Recognition of an Acinetobacter DUF7606 protein by a nanobody

The target was a DUF7606 domain-containing protein from an unclassified Acinetobacter.

Target sequence: MKAFMKLIPALFIAMSATSAMADSLTDTDVQESFSSTVDTKTVNYSCQGGKRIAVTYGFNEQGLPTYAEADINGASRTMPINLGMSGGAMSSFGEEDSFTLSASAITSKNVRRSSMMITDQANEIVYKACKAR

Starting nanobody, numbered sequentially rather than by an antibody scheme: QVQLQESGGGLVQAGGSLRLSCAASGRSFVSLDMGWYRQAPGKERELVATITRGGSPTYADSVRGRFTIARDNAKNTVYLQMNSLNPEDTAVYYCNAKVVDLRTYINDNYWGQGTQVTVSS

Folding the sequences together gives this model.
Amino acid sequence: MKAFMKLIPALFIAMSATSAMADSLTDTDVQESFSSTVDTKTVNYSCQGGKRIAVTYGFNEQGLPTYAEADINGASRTMPINLGMSGGAMSSFGEEDSFTLSASAITSKNVRRSSMMITDQANEIVYKACKAR
Amino acid sequence: QVQLQESGGGLVQAGGSLRLSCAASGRSFVSLDMGWYRQAPGKERELVATITRGGSPTYADSVRGRFTIARDNAKNTVYLQMNSLNPEDTAVYYCNAKVVDLRTYINDNYWGQGTQVTVSS
């Protein structure tokens, strides 16, 4: 029991040694995404396995998404838009080494018809085949 | 840590106005995203309004056009101006400050103690 808890600090040290910064979301990018938000909309999803989840999306003045927020694994999490992983076919929120929400291309006009999935920090799908209700 | 202190609640007649204030301390106010939530008896806490650190506001549909959120960075204070109040606005109003952890995306939310707003008919 005590040896397991001592390993947690070593994992944090190893994570801080990571230097892959080229495509990572920065604190400035996150702050700019949040600061551009002028509207929000909440969508209730039904997912595979009988799971349900509500997601609140932020939108800028152009109706483009800026973040996705949901209660995941017992915590409220806000995943900023990942413009590097988003495009005309999909909107991606968060980063691969954290939580990621991957959805059909979302705007403020179509968000209530969206579908999505959520993966955790281990790339395991925790909400699968989610469709707006 | 962030400490939040609400003020300005009270009893008001329907159609009236109130201005809520929330003073923040313990962290740089300009780095905080701020919000107001409310909780009526027997209901879940609900979002009322937010304002980003850059000053961009959002509103719940039920209050849009009646309530205005604003921030004064010089006074480390966020305000909620509430106009055209009706009895359904009766609730405890909570100030919120939010910081997102960039590794886990977990929201660190800080809350005030709340201030009662009661709207009589």
């Amino acid at each position: 029991m005590k040896a397991f808890m001592k390993l947690i600090p070593a994992l944090f040290i190893a994570m801080s040694a990571t230097s892959a910064m080229a495509d990572s979301l920065t604190d400035t990018d996150v702050q700019e995404s949040f600061s551009s938000t002028v509207d929000t909309k909440t969508v209730n999803y039904s997912c595979q396995g009988g799971k349900r989840i509500a997601v609140t999306y932020g939108f800028n003045e152009q109706g483009l998404p800026t973040y996705a927020e949901a209660d995941i694994n017992g915590a409220s999490r806000t995943m900023p838009i990942n413009l590097g992983m988003s495009g005309g076919a999909m909107s991606s929120f968060g980063e691969e080494d954290s939580f990621t929400l991957s959805a059909s291309a979302i705007t403020s006009k179509n968000v209530r018809r969206s579908s999505m999935m959520i993966t955790d920090q281990a790339n395991e799908i925790v909400y699968k085949a989610c469709k707006a209700r | 840590q962030v400490q939040l202190q609400e003020s300005g609640g009270g009893l008001v007649q329907a159609g009236g106005s109130l201005r809520l204030s929330c003073a923040a301390s313990g962290r740089s106010f300009v780095s905080l995203d701020m919000g107001w939530y409310r909780q009526a008896p027997g209901k879940e806490r609900e979002l009322v309004a937010t304002i980003t650190r850059g000053g961009s506001p959002t509103y719940a549909d039920s209050v849009r056009g009646r309530f205005t959120i604003a921030r004064d960075n010089a006074k480390n204070t966020v305000y909620l101006q509430m106009n055209s109040l009706n009895p359904e606005d009766t609730a405890v109003y909570y100030c919120n400050a939010k910081v997102v952890d960039l590794r886990t995306y977990i929201n660190d939310n800080y809350w005030g103690q709340g201030t009662q707003v009661t709207v009589s008919s």

All structures, and all verdicts on whether a change strengthened, weakened or maintained binding, came from computation rather than measurement.

The first variant made the swaps K98L+R103P+N107L in the nanobody's CDR3. The starting design, which served as the baseline, could not be placed reliably on the target, so the old residues had no known partners. The predicted effect was negative. The placement stayed uncertain, and no contacts explained the result.

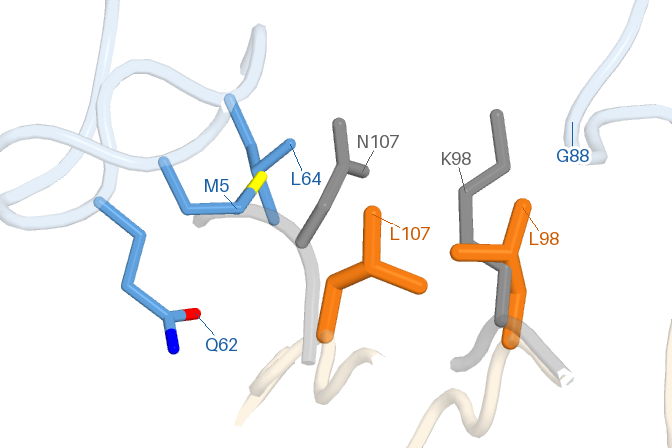
N107L and K98L near target M5, Q62, L64 and G88, with the old binder laid onto the new pose and, as in all close-ups, old side chains gray, new ones orange and target residues blue. Here and below, any dashes link polar atoms that lie close in one sampled model; only those that persist from model to model count as bonds in the text.

Y105N replaced an aromatic CDR3 residue, also without assignable contacts, with a small amide. It was expected to hurt. The model again settled on no definite complex, leaving the cause open.

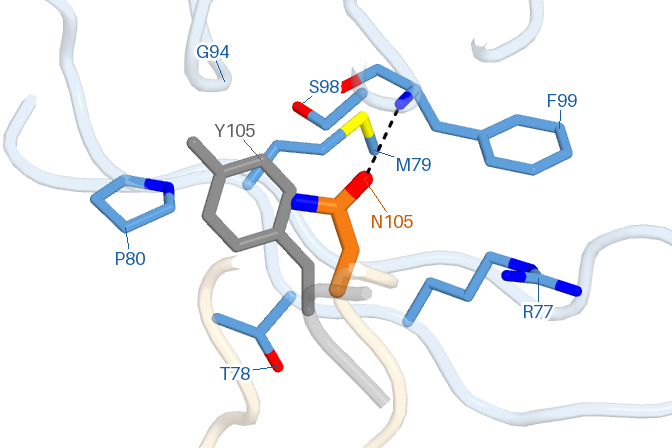
Y105N near target R77, T78, M79 and P80.

Next door, I106Y put a larger aromatic ring in place of an isoleucine whose partners were likewise unknown. This variant was expected to be a weaker binder, and its position was too uncertain to show why.

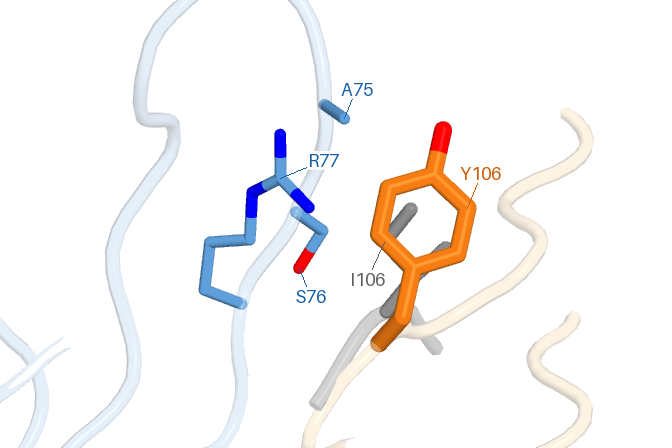
I106Y near target A75, S76 and R77.

T52V+S56G+N107S combined swaps in CDR2 and CDR3, still at positions with no established contacts. The modelled interface improved, and this variant became the baseline. A defined complex emerged, in which nanobody V52 rested against target V38 and G56 only grazed it. Nanobody S107 hydrogen-bonded to target E69 and S76, and its backbone paired with that of S76. A short hydroxyl side chain plausibly suited this polar strand, although the gain could not be assigned to any one swap.

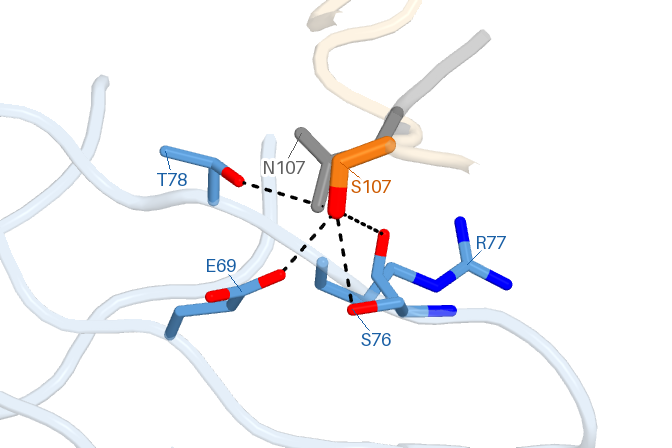
N107S near target E69, S76, R77 and T78.

S107T added a methyl group to the serine that bonded to target E69 and S76. The swap was expected to help and was carried forward. Threonine kept the backbone pairing, lay against S76 and hydrogen-bonded to target T78, while the bond to E69 disappeared. Its branched side chain favors an extended backbone, so it probably fitted alongside the strand better while still offering a hydroxyl.

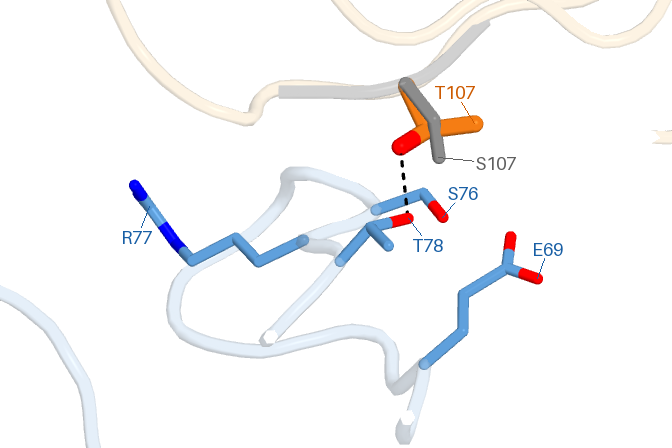
S107T near target E69, S76, R77 and T78.

R53Y+G54Q+Y105W touched both CDR2 and CDR3. Nanobody R53 had lain against target helix residues F34 and S35, hydrogen-bonding to the latter, and G54 had paired its backbone with target T37. Nanobody Y105 had contacted target V30 and P80 and made a backbone bond to T78. The modelled interface deteriorated sharply. Y53 kept the packing but lost the hydrogen bond, and the nanobody's V30 lost touch with target Q31. Yet both backbone pairings survived, Q54 gained contacts with target S35, and W105 also reached target F34 and E95. The added contacts evidently did not compensate, perhaps because the bulkier residues strained the fit.

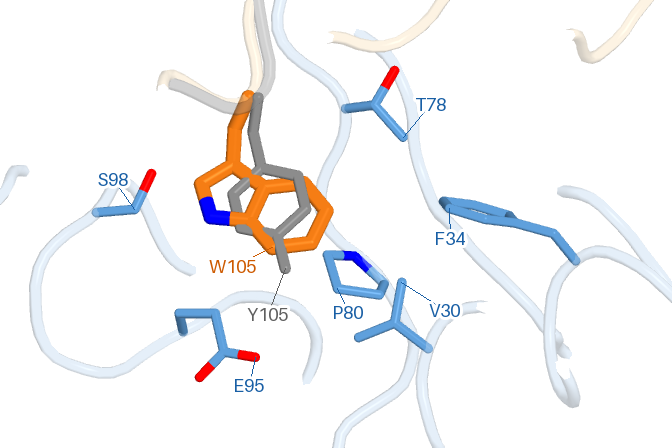
Y105W near target V30, F34, T78, P80 and E95.

In L32A+G54S+G56A, the CDR1 leucine had nestled against target F34 and Y67, while the CDR2 glycines had bonded to target T37 and brushed V38, respectively. The result was expected to be a much weaker binder. It no longer had a dependable placement. Alanine may have been too short to reach the aromatic rings, or CDR2 may have needed the backbone freedom of glycine.

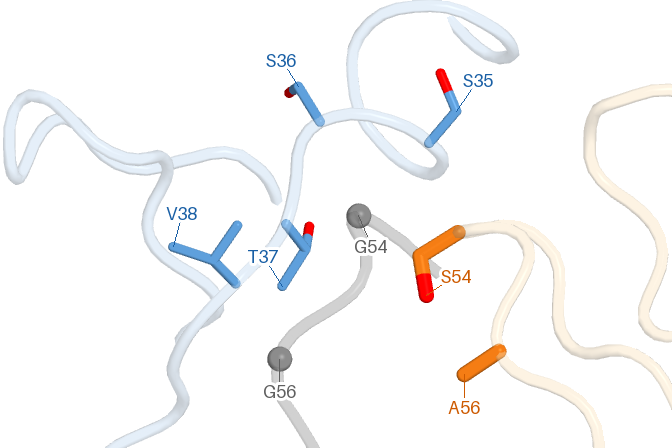
G54S and G56A near target S35, S36, T37 and V38.

V100Q altered a CDR3 valine that sat against target T78. The predicted effect was strongly negative, and the complex became ill-defined. Since this swap came alone, it implicated the position directly: a compact nonpolar side chain probably fitted against the threonine better than a long, flexible amide.

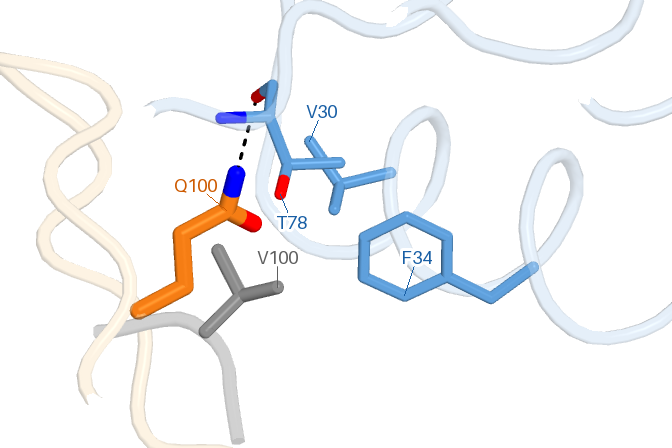
V100Q near target V30, F34 and T78.

T107P changed the residue that paired with the backbone of target S76 and hydrogen-bonded to T78. It was expected to hurt badly. No trustworthy complex remained to inspect, but proline has neither a backbone NH nor a hydroxyl, and it probably could not sustain the bonding along the strand.

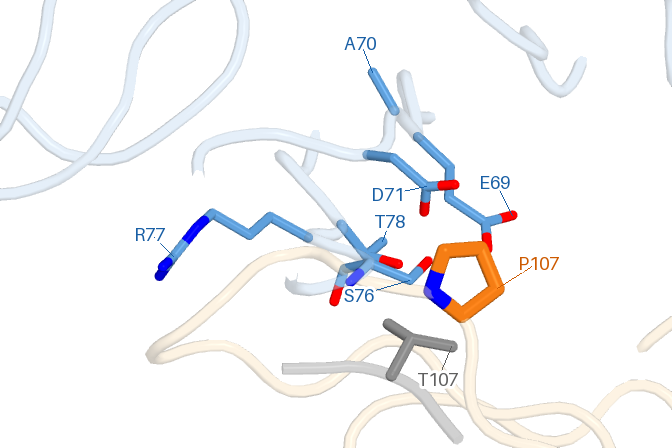
T107P near target E69, S76, R77 and T78, with the variant laid onto the earlier design's pose.

G55P+V100I+Y105R replaced a CDR2 glycine that skimmed target T37, the valine against target T78, and the tyrosine against target V30 and P80. The modelled interface deteriorated severely, leaving the nanobody's position unresolved. A stiffened CDR2, extra bulk at position 100 or a charge beside nonpolar target residues could each have contributed.

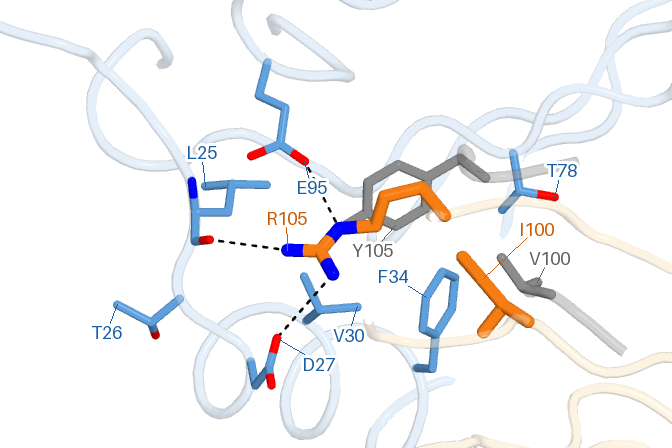
Y105R and V100I near target D27, V30, F34, T78 and E95.

V30F+Y105W+T107G involved the nanobody's V30, a CDR1 residue touching target Q31 and F34, along with Y105 and T107, whose backbones bonded to target T78 and S76. The predicted effect was heavily negative. With no reliable placement the cause stayed uncertain, though the larger rings may have crowded the target helix, and glycine gave up the threonine's side-chain contacts.

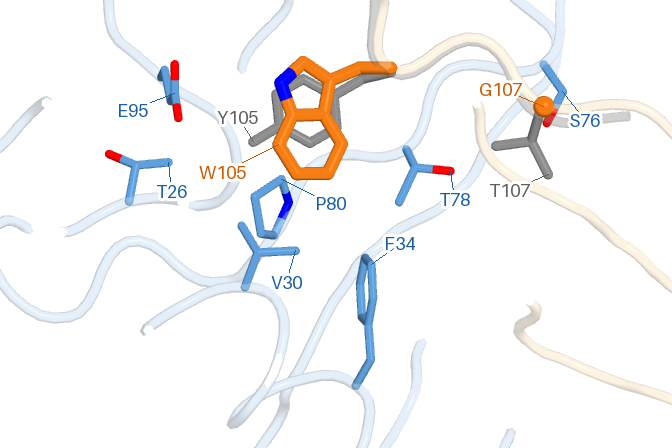
Y105W and T107G near target V30, F34, S76, T78 and P80.

V30M+Y105T+T107Q tried other chemistry at the same positions, facing the target's helix and its S76 to P80 stretch. This variant was expected to bind far more weakly and had no settled orientation. It removed the ring at 105 and the branching at 30 and 107, but those effects could not be separated.

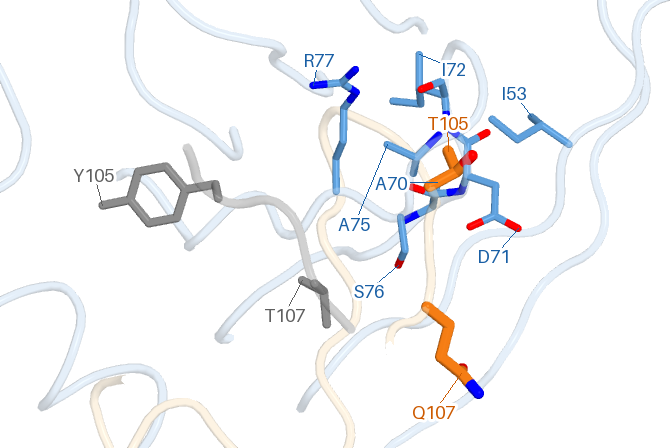
Y105T and T107Q near target D71, A75, S76 and R77, with the variant laid onto the earlier design's pose.

L32N+V100I+I106V changed the nanobody's nonpolar contacts with target F34 and Y67, with T78 and with A75, respectively. The combination was expected to hurt greatly, and the model lost its definite binding arrangement. A polar amide would be a poor partner for the aromatic rings, although the subtler CDR3 swaps may also have mattered.

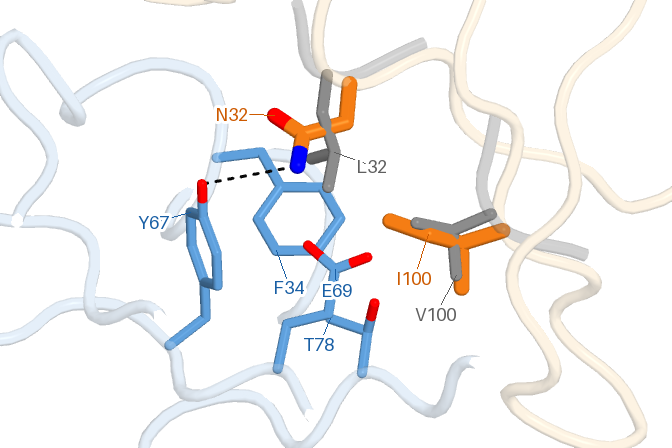
L32N and V100I near target F34, Y67, E69 and T78.

Y105H put a smaller, more polar ring in place of the tyrosine that met target V30 and P80 and bonded to the backbone of T78. The predicted effect was roughly neutral, and the baseline kept tyrosine. Histidine retained the backbone bond but leaned on target E95 instead of V30 and P80. The tyrosine's particular packing therefore appeared replaceable, at least by another modest ring.

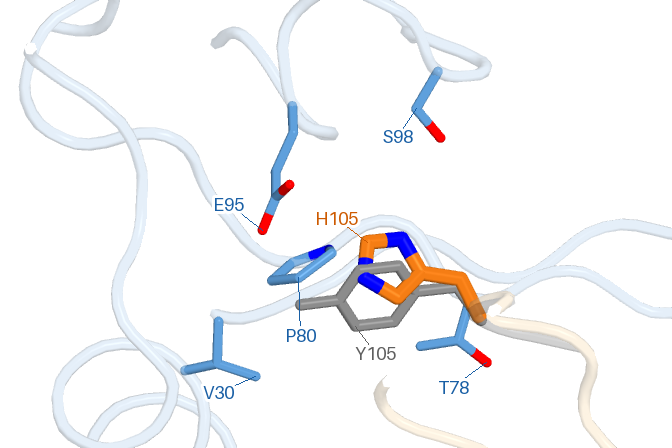
Y105H near target V30, T78, P80 and E95.

G55S gave a side chain to the CDR2 glycine that only lightly touched target T37. The modelled interface deteriorated. Serine made just a glancing contact with target V38, and although nanobody Y105 picked up target E95, the losses spread further. Nanobody V52 left target V38, G54 lost its backbone bond to T37, and K98 came away from E69. Glycine had probably mattered by allowing a loop shape that positioned its neighbors.

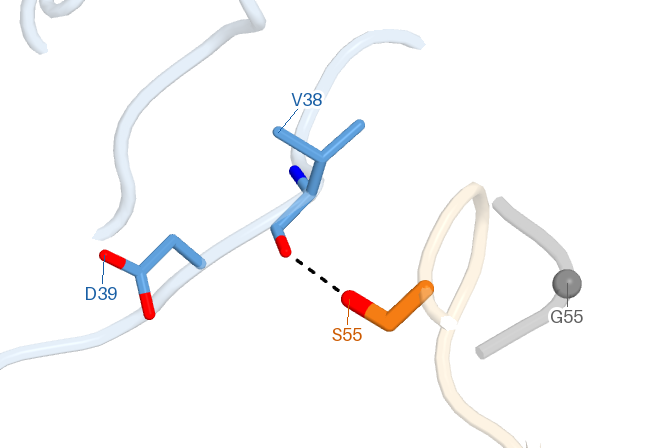
G55S near target V38 and D39, with the old binder laid onto the new pose.

S28G+V30I+V52T changed a CDR1 serine with no persistent target contact, the valine against target Q31 and F34, and the valine against target V38. This variant was expected to be a much stronger binder and became the baseline. G28 still made no lasting contact, and I30 met the same helix residues with a slightly larger side chain. T52, a return to the starting residue, kept the contact with V38, added one with target T37 and hydrogen-bonded to its backbone. Threonine offered valine's shape plus a hydroxyl, a plausible advantage, but the credit belonged to the swaps as a group.

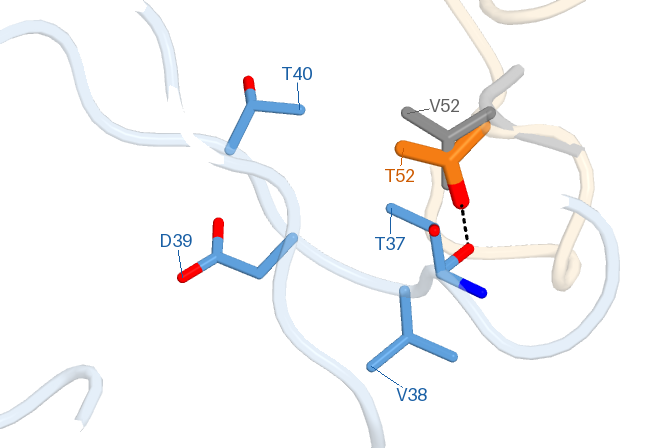
V52T near target T37, V38, D39 and T40.

That variant was the best overall. It differed from the start by S28G+V30I+S56G+N107T, had a confidently modelled interface and was predicted to bind far better.

Final nanobody: QVQLQESGGGLVQAGGSLRLSCAASGRGFISLDMGWYRQAPGKERELVATITRGGGPTYADSVRGRFTIARDNAKNTVYLQMNSLNPEDTAVYYCNAKVVDLRTYITDNYWGQGTQVTVSS

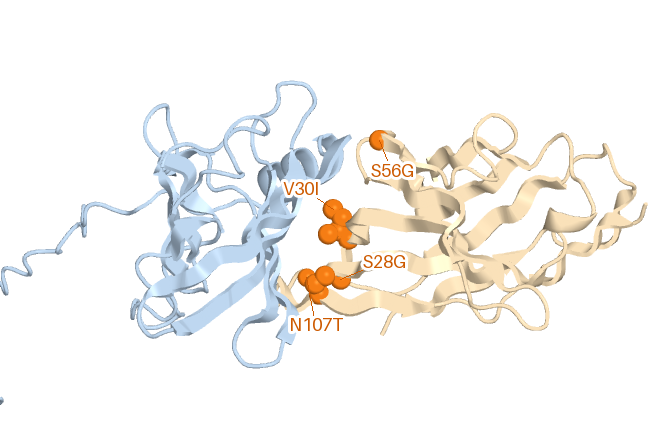
The whole final complex, with the target pale blue, the nanobody pale orange and the side chains that differ from the start as orange spheres.

Taken together, the predictions favored a binder that paired its backbone with the target at T37, S76 and T78 and supported those bonds with well-fitted side chains. In CDR3, the clearest preferences were threonine at 107 beside target S76 and T78, and compact valine at 100 against T78. Position 105 accepted tyrosine or histidine, and K98 formed a salt bridge with target E69, though its value was never tested alone.

On the target's helical side, the favored design placed aliphatic I30 against Q31 and F34, and L32 against F34 and Y67. Its CDR2 offered R53 to target F34 and S35 and the T52 hydroxyl to the T37 backbone, followed by glycines at 54 to 56. The predictions argued against proline at 107, glutamine at 100 and even a small side chain at 55. More tentatively, because the swaps came in groups, they disfavored a small or polar residue at 32 and bulky tryptophan at 105.